Engineer: How does a nanobody grip a helical surface where greasy side chains lie among glutamates and lysines? It has to cover the nonpolar ones without stranding the charges away from water. The target is an antibiotic biosynthesis monooxygenase family protein from Mailhella.

Target: MSAYAITSRMRAKQGMEEEFAELLVAYEKSCAGHPGLISHCLQRNIDDPREFLFHEIYDSKEHLIQHRAAPENKRWAPVRDAHIDERHVHTWELLNMEGPAALAWKKHD

Starting nanobody: QVQLQESGGGLVQPGGSLRLSCAASGSTDNIMIMGWYRQVPGKERELVATIYRNGATAFADSARGRFTISRGNAKNTVYLQMNNLKPEDTAVYYCWSVPSSGSLEFTWGQGTQVTVSS

Predicted structure:
């Protein structure tokens, strides 16, 4: 099993937390049809309402790369960048995933 | 569907001011964000300013301090006030919007030319 993940941690400019959350949900919905997507989650830090995390899992490195190169991301990036003070992105090899969502994916393999 | 129409572009000397307007029509209740991009010939469009439906605003670094963005009383018109204009501000300025439908399919106006030259 060779799944890959990306995390994108973003810190919204002060006073824009709720507006940015709304925009992030809209962006996430636009990603739902991307090839190989297993999971795409948006989280907000409960101790710091300015901090948001995308956690995305793809069934292959190729599909992760295709997602990163999608035209939607080129349109998205400038809007995102105008609304944040900080962004950190990392890519990960998925070593294991458990839970009901993982069961559906694992059964097809 | 939303249609966007810009106006207010023109020729201005360095240090001058211009006010751009963008009127939205059609399904305007579906707009989450409106704002402005600009494009210098041979370069990609760049974000200038945004305004959310609740009035919150954000600016690109190049515009901060010199430009302001606001909504008209009817909320379907957005204004970009540009002060202390510099030759580097010469570009086609596009109104744009993001729909509330959860799509990043931006809607663009036709563009209005701003030229800053002596």
């Amino acid at each position: 099993m060779s799944a890959y993940a990306i995390t994108s941690r973003m810190r919204a400019k002060q006073g824009m937390e709720e507006e940015f959350a709304e925009l992030l949900v809209a962006y996430e919905k636009s990603c739902a049809g991307h090839p190989g997507l297993i999971s795409h989650c948006l989280q907000r830090n409960i101790d710091d309402p300015r901090e948001f995390l995308f956690h995305e899992i793809y069934d292959s490195k190729e599909h992760l790369i295709q997602h990163r190169a999608a035209p939607e991301n080129k349109r998205w990036a400038p809007v995102r960048d105008a609304h944040i003070d900080e962004r950190h992105v990392h890519t990960w090899e998925l070593l294991n995933m458990e839970g009901p969502a993982a069961l559906a994916w694992k059964k097809h393999d | 569907q939303v249609q966007l129409q810009e106006s207010g572009g023109g020729l201005v000397q360095p240090g001058g001011s211009l006010r751009l307007s963008c009127a939205a029509s059609g399904s305007t209740d579906n707009i989450m964000i409106m704002g402005w991009y600009r494009q210098v010939p041979g370069k990609e469009r760049e974000l200038v300013a945004t305004i959310y439906r609740n009035g919150a605003t954000a600016f690109a670094d190049s515009a901060r301090g010199r430009f302001t963005i606001s909504r008209g009383n009817a909320k379907n018109t957005v204004y970009l006030q540009m002060n202390n204009l510099k030759p580097e501000d010469t570009a086609v300025y596009y109104c744009w919007s993001v729909p509330s439908s959860g799509s990043l399919e931006f809607t663009w106006g036709q563009g209005t030319q701003v030229t800053v030259s002596s």

Analyst: Every structure and every effect on binding discussed here is computed, not measured. Numbering runs sequentially along each chain, with no antibody scheme. The starting nanobody is our initial working design, and it has no reliable placement on the target, so its contacts are unknown.

Engineer: What happens with Y52I and A58M in CDR2, together with G102R in CDR3?

Analyst: Predicted binding is reduced. This variant cannot be placed reliably either, so no contacts explain the result, and the replacements cannot be judged separately.

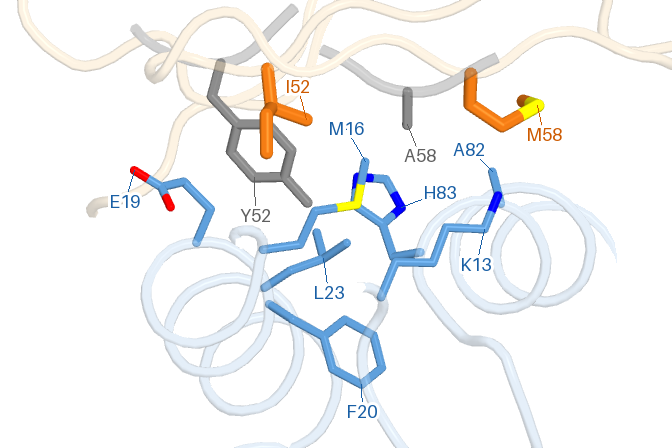
Binder replacements Y52I and A58M near target M16, E19 and H83, with old side chains gray, new ones orange and target residues blue. These views use one predicted model apiece and draw its polar contacts as dashes; the text follows the consensus of the predictions, so the two can differ.

Engineer: And G102F alone, putting a ring where CDR3 has no side chain?

Analyst: It is a poorer predicted binder than the start, again without a settled position. The loop may need glycine's flexibility, but no contacts confirm that.

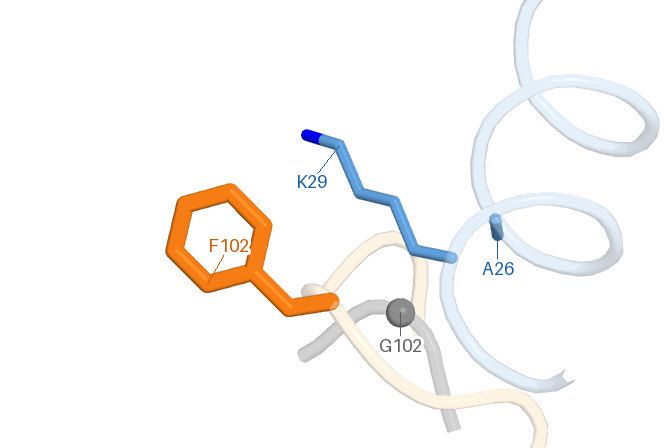
Binder G102F beside target A26 and K29.

Engineer: What about Y52K, trading an aromatic ring for a positive charge?

Analyst: The calculation disfavors it, so we keep the starting sequence. Its placement stays uncertain, and I can only infer that the ring offers something lysine lacks.

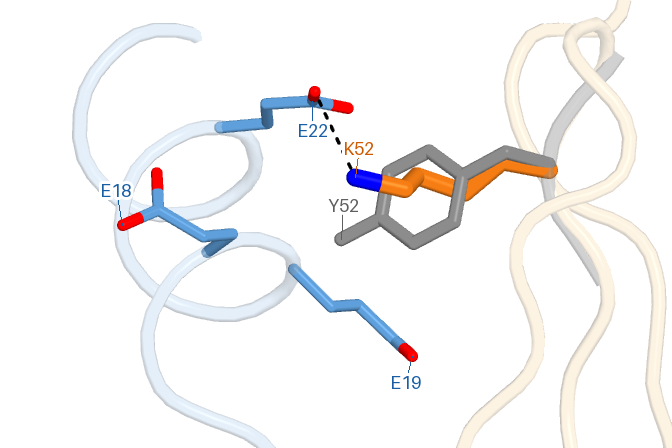
Binder Y52K near target E18, E19 and E22, with the old binder overlaid on the new pose.

Engineer: L104F swaps a branched hydrophobic side chain in CDR3 for an aromatic one. How does it fare?

Analyst: Predicted affinity is higher, and this becomes the working design. The nanobody now has a defined position, with its F104 against target L23, A26, Y27, W76 and V79. The broad ring plausibly helps it settle by spanning this nonpolar patch between helices.

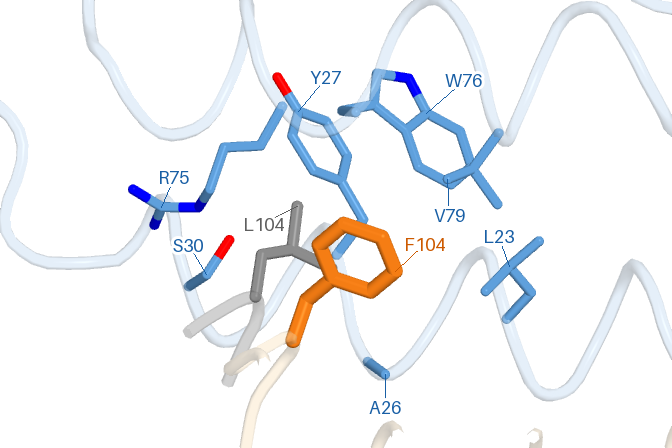
Binder L104F among target L23, A26, Y27, W76 and V79.

Engineer: From there, what if T50P, Y52K and F104L come together?

Analyst: Binder T50 grazes target H83, Y52 lies against target M16, E19 and H83 and hydrogen-bonds to that histidine, and F104 covers the nonpolar patch. With all three replaced, the modelled interaction gets much weaker, and the defined placement disappears. Removing two contacting rings could be responsible, as could proline distorting the strand leading into CDR2.

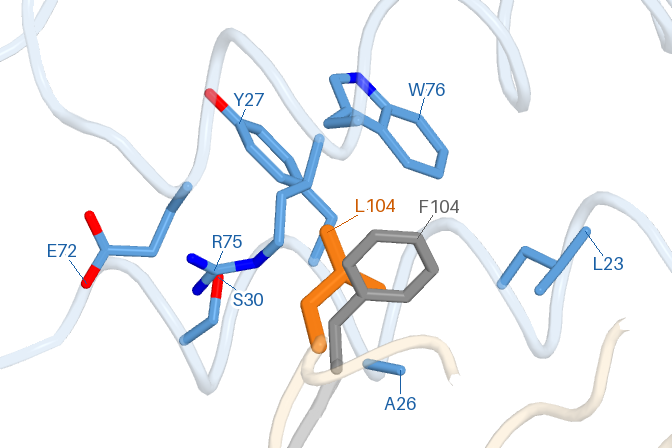
Binder F104L amid target L23, A26, Y27 and W76.

Engineer: What does T57A do in CDR2?

Analyst: The threonine only brushes target M16. With alanine, predicted binding is greatly improved, and T57A joins L104F in the working design. A57 still only brushes M16, but its neighbors shift: binder T50 now rests on target H83 and hydrogen-bonds to it, while Y52 loses its bond to H83 and A56 leaves target E19. The smaller residue may let CDR2 sit differently, though its own contacts don't explain so large an effect.

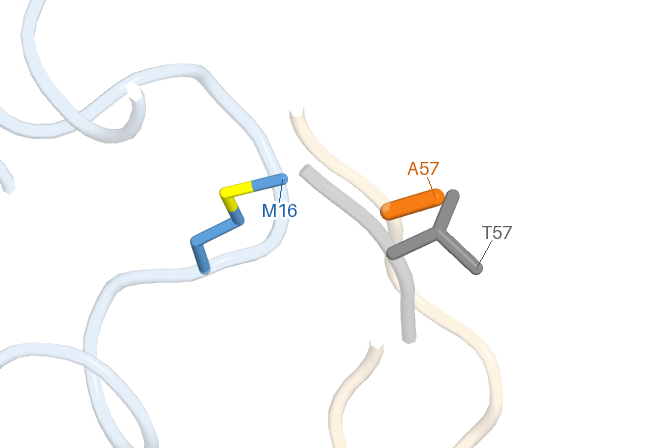
Binder T57A next to target M16.

Engineer: How about Y52I on its own?

Analyst: Binder Y52 touches target M16, E19 and H83. Isoleucine makes a far poorer predicted binder and retains only the E19 contact. Elsewhere, binder M32, I33 and A58 gain contacts, but L47 leaves target P78 and S103 leaves target K29 and S30. A short, branched side chain apparently cannot bridge M16 and H83 as a ring does, and the nanobody shifts.

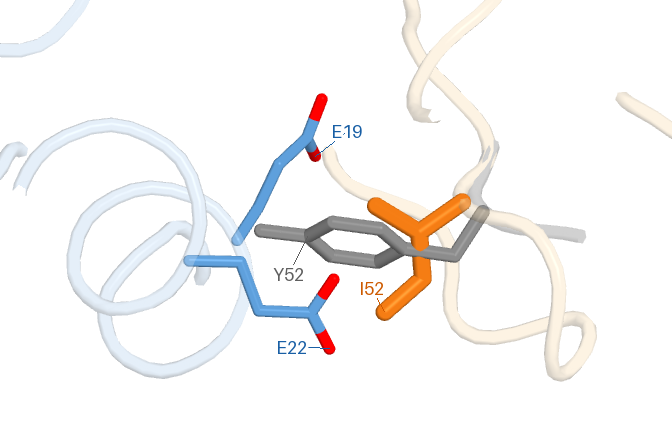
Binder Y52I near target E19 and E22, with the old binder superimposed on the new pose.

Engineer: What about N54R, which brings a positive charge into CDR2?

Analyst: Binder N54 sits against target E19 and hydrogen-bonds to it. Predicted affinity is lower with arginine, even though it forms salt bridges with target E19 and E22. Binder Y52 and A56 regain their earlier contacts, while T50 loses its hold on target H83 and S103 loses target K29. Exposed salt bridges often gain little over contact with water, and these may not repay the rearrangement.

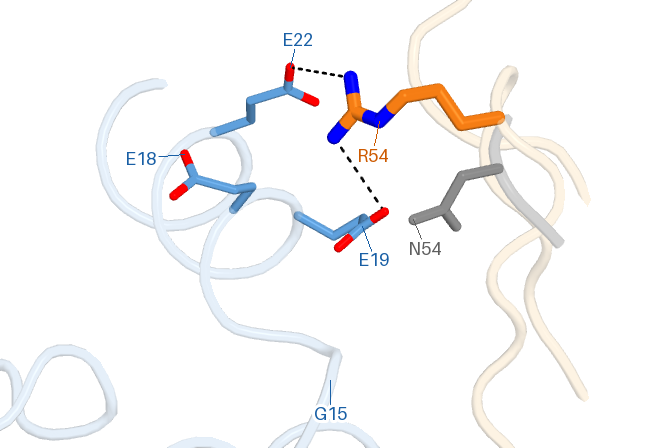
Binder N54R with target G15, E18, E19 and E22.

Engineer: Suppose M32W, A58S and S101G are combined.

Analyst: In CDR1, M32 rests on target E22 and L23. Binder A58 meets target A82 and H83, and S101 has no consistent partner. This variant is strongly disfavored by the calculation and has no dependable placement. Tryptophan might crowd the helix, or serine might spoil a small nonpolar contact, but neither effect is isolated.

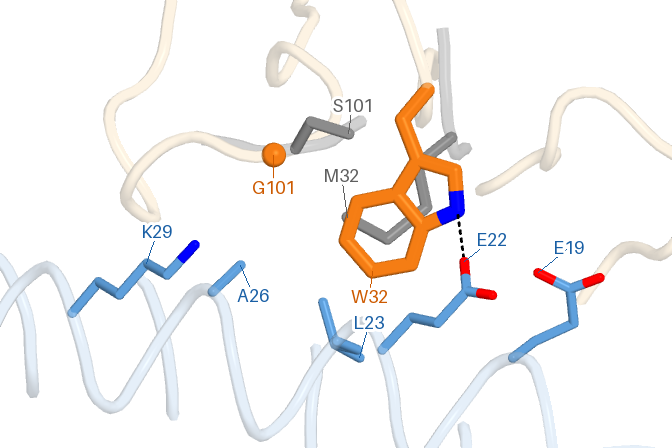
Binder M32W and S101G near target E22, L23, A26 and K29.

Engineer: And M32Y alone, at that same contact with target E22 and L23?

Analyst: Predicted binding is sharply reduced. Tyrosine keeps both contacts and adds a hydrogen bond to the L23 backbone, and binder Y52 and F104 gain hydrogen bonds too. However, binder T50 comes away from target H83, and N54 no longer presses against target E19. I infer that a rigid ring fits here less easily than flexible methionine and displaces CDR2.

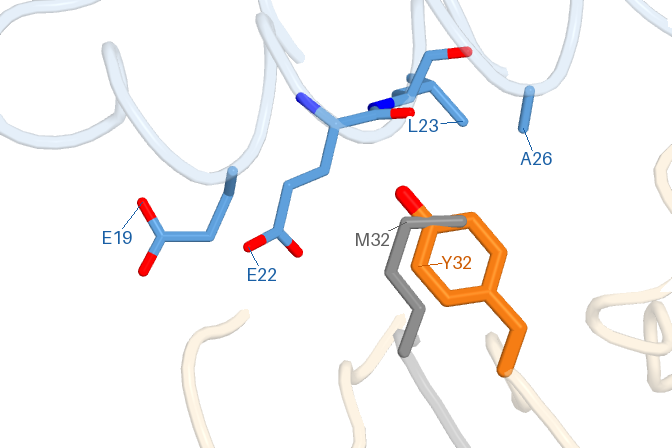
Binder M32Y beside target E19, E22, L23 and A26.

Engineer: What comes of I33S, S103I and F104M together?

Analyst: Binder I33 skims target H83, and S103 lies against target K29 and S30. F104 covers the nonpolar patch plus target R75, and shares a backbone hydrogen bond with target A26. The variant's predicted affinity is much lower, and its position becomes uncertain. Isoleucine may suit the polar K29 and S30 poorly, though either of the other replacements could matter as much.

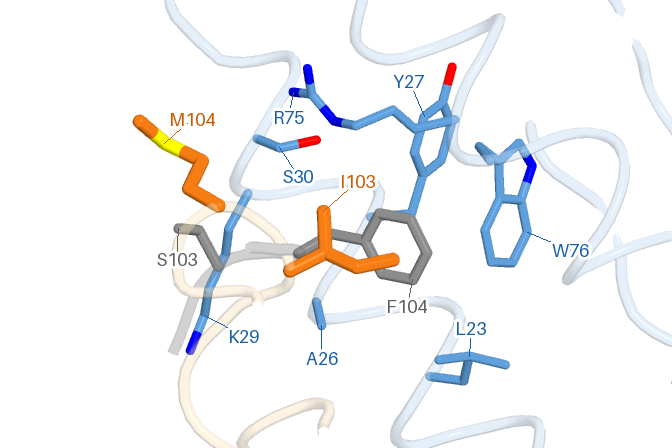
Binder F104M and S103I near target A26, Y27, K29, S30 and W76, with the variant overlaid on the earlier design's pose.

Engineer: What about enlarging a CDR3 ring with F106W?

Analyst: Binder F106 leans on target R75. The modelled interaction gets far weaker with tryptophan. It reaches target V79 as well as R75, and binder I33, Y37 and L47 gain contacts, but T50 loses its hydrogen bond to target H83 and S103 leaves target K29 and S30. The extra bulk probably tilts the nanobody away from contacts worth more than those it adds.

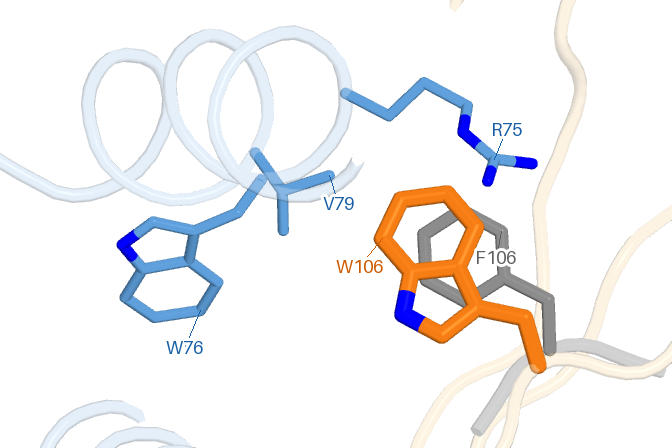
Binder F106W with target R75, W76 and V79.

Engineer: N54S shortens the residue that touches and hydrogen-bonds to target E19. What follows?

Analyst: Predicted binding is essentially unchanged, and the working design keeps N54. Serine preserves the hydrogen bond without the packing, which suggests that a small polar partner for E19 is enough.

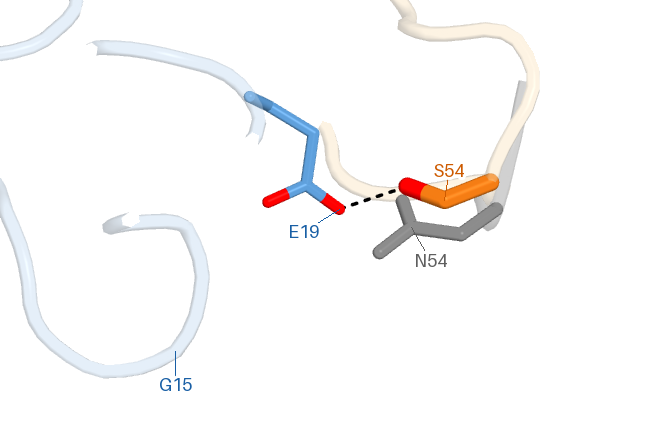
Binder N54S near target G15 and E19.

Engineer: How do Y52F, S101G and F104L behave together?

Analyst: Beforehand, binder Y52 touches target M16, E19 and H83, S101 has no lasting contact, and F104 spans the nonpolar patch. The variant is a better predicted binder, and all three replacements enter the working design.

F52 keeps the tyrosine's partners and adds target L23. The G101 backbone hydrogen-bonds to target K29, and binder S100 to target E22. L104 touches target A26, Y27 and W76, keeps the backbone bond with A26 and adds one from its backbone to target S30. Glycine may let CDR3 lie closer along the helix, making a ring at 104 unnecessary, but no single replacement can take the credit.

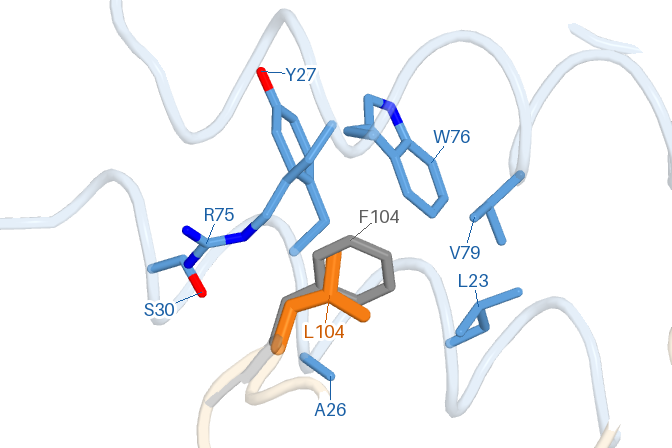
Binder F104L among target A26, Y27, S30 and W76.

Engineer: What if F106Y adds a hydroxyl to the ring resting on target R75?

Analyst: Predicted affinity stays about level, so F106 remains. Tyrosine hydrogen-bonds to the R75 backbone in place of the packing contact, seemingly an even trade.

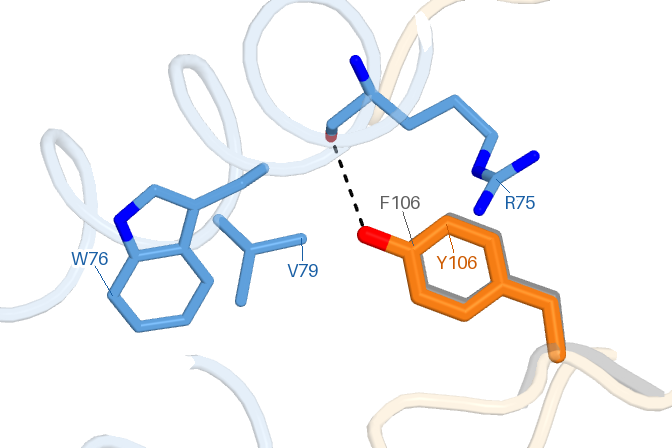
Binder F106Y beside target R75, W76 and V79.

Engineer: And M32R, A56I and L104A in combination?

Analyst: Binder M32 touches target E22 and L23, A56 touches target M16, and L104 holds target A26, Y27 and W76. Predicted binding is greatly reduced. R32 makes a salt bridge with E22 but gives up L23, and I56 still meets M16. A104 loses Y27 and its backbone hydrogen bonds. Binder V98 and F106 move onto W76, while S100, G101 and S103 lose their links to target E22 and K29. Alanine may leave a gap that CDR3 rearranges to fill, though its effect is not separated from the others.

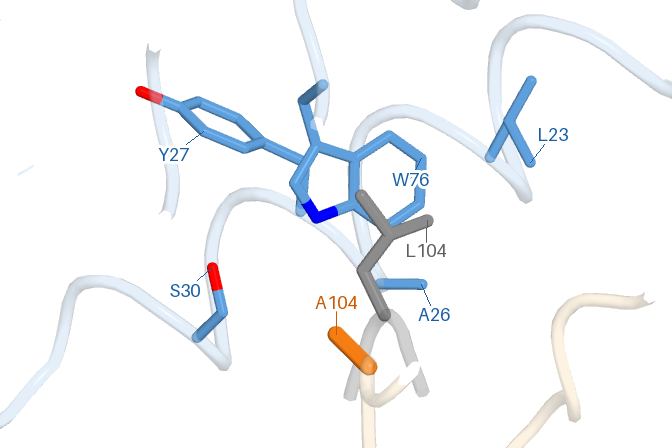
Binder L104A amid target A26, Y27, S30 and W76.

Engineer: Which design comes out best overall?

Analyst: The one carrying Y52F, T57A and S101G, with position 104 back at its original leucine. It is a far better predicted binder than the start, and its interface is modelled with confidence.

Final nanobody: QVQLQESGGGLVQPGGSLRLSCAASGSTDNIMIMGWYRQVPGKERELVATIFRNGAAAFADSARGRFTISRGNAKNTVYLQMNNLKPEDTAVYYCWSVPSGGSLEFTWGQGTQVTVSS

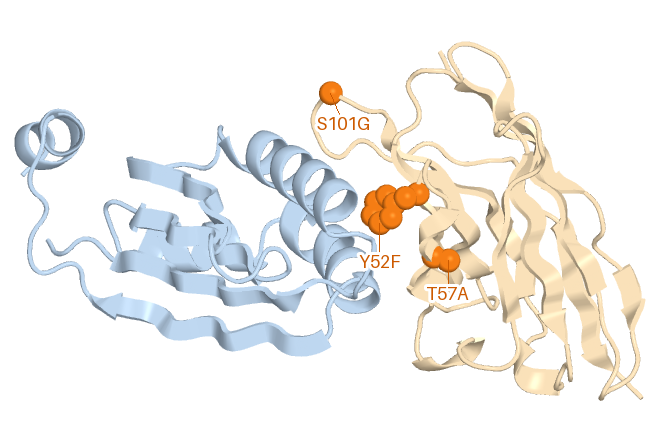
The whole final complex, with the target pale blue, the binder pale orange and the side chains that differ from the start as orange spheres.

Engineer: So what does this target want from a binder?

Analyst: The predictions favor two hydrophobic anchors. One is an aromatic ring at binder position 52, spanning target M16, E19 and H83. The other is a sizeable nonpolar residue at 104, against target A26, Y27 and W76. That choice depends on context: phenylalanine is favored in the starting sequence, while leucine serves alongside F52, A57 and G101.

Around those anchors, the favored residues are mostly small or flexible. The binder has methionine at 32 against target E22 and L23, alanine at 57, threonine at 50 bonded to target H83, and asparagine or serine at 54 for target E19. Its S100, G101 and S103 follow the polar edge formed by target E22, K29 and S30, and either phenylalanine or tyrosine at 106 meets target R75.

The calculation disfavors isoleucine or lysine at 52, tyrosine at 32, arginine at 54, tryptophan at 106 and, in the starting sequence, phenylalanine at 102. Added bulk or a new salt bridge tends to lower predicted affinity when it comes at the expense of the existing contacts with target H83 or K29.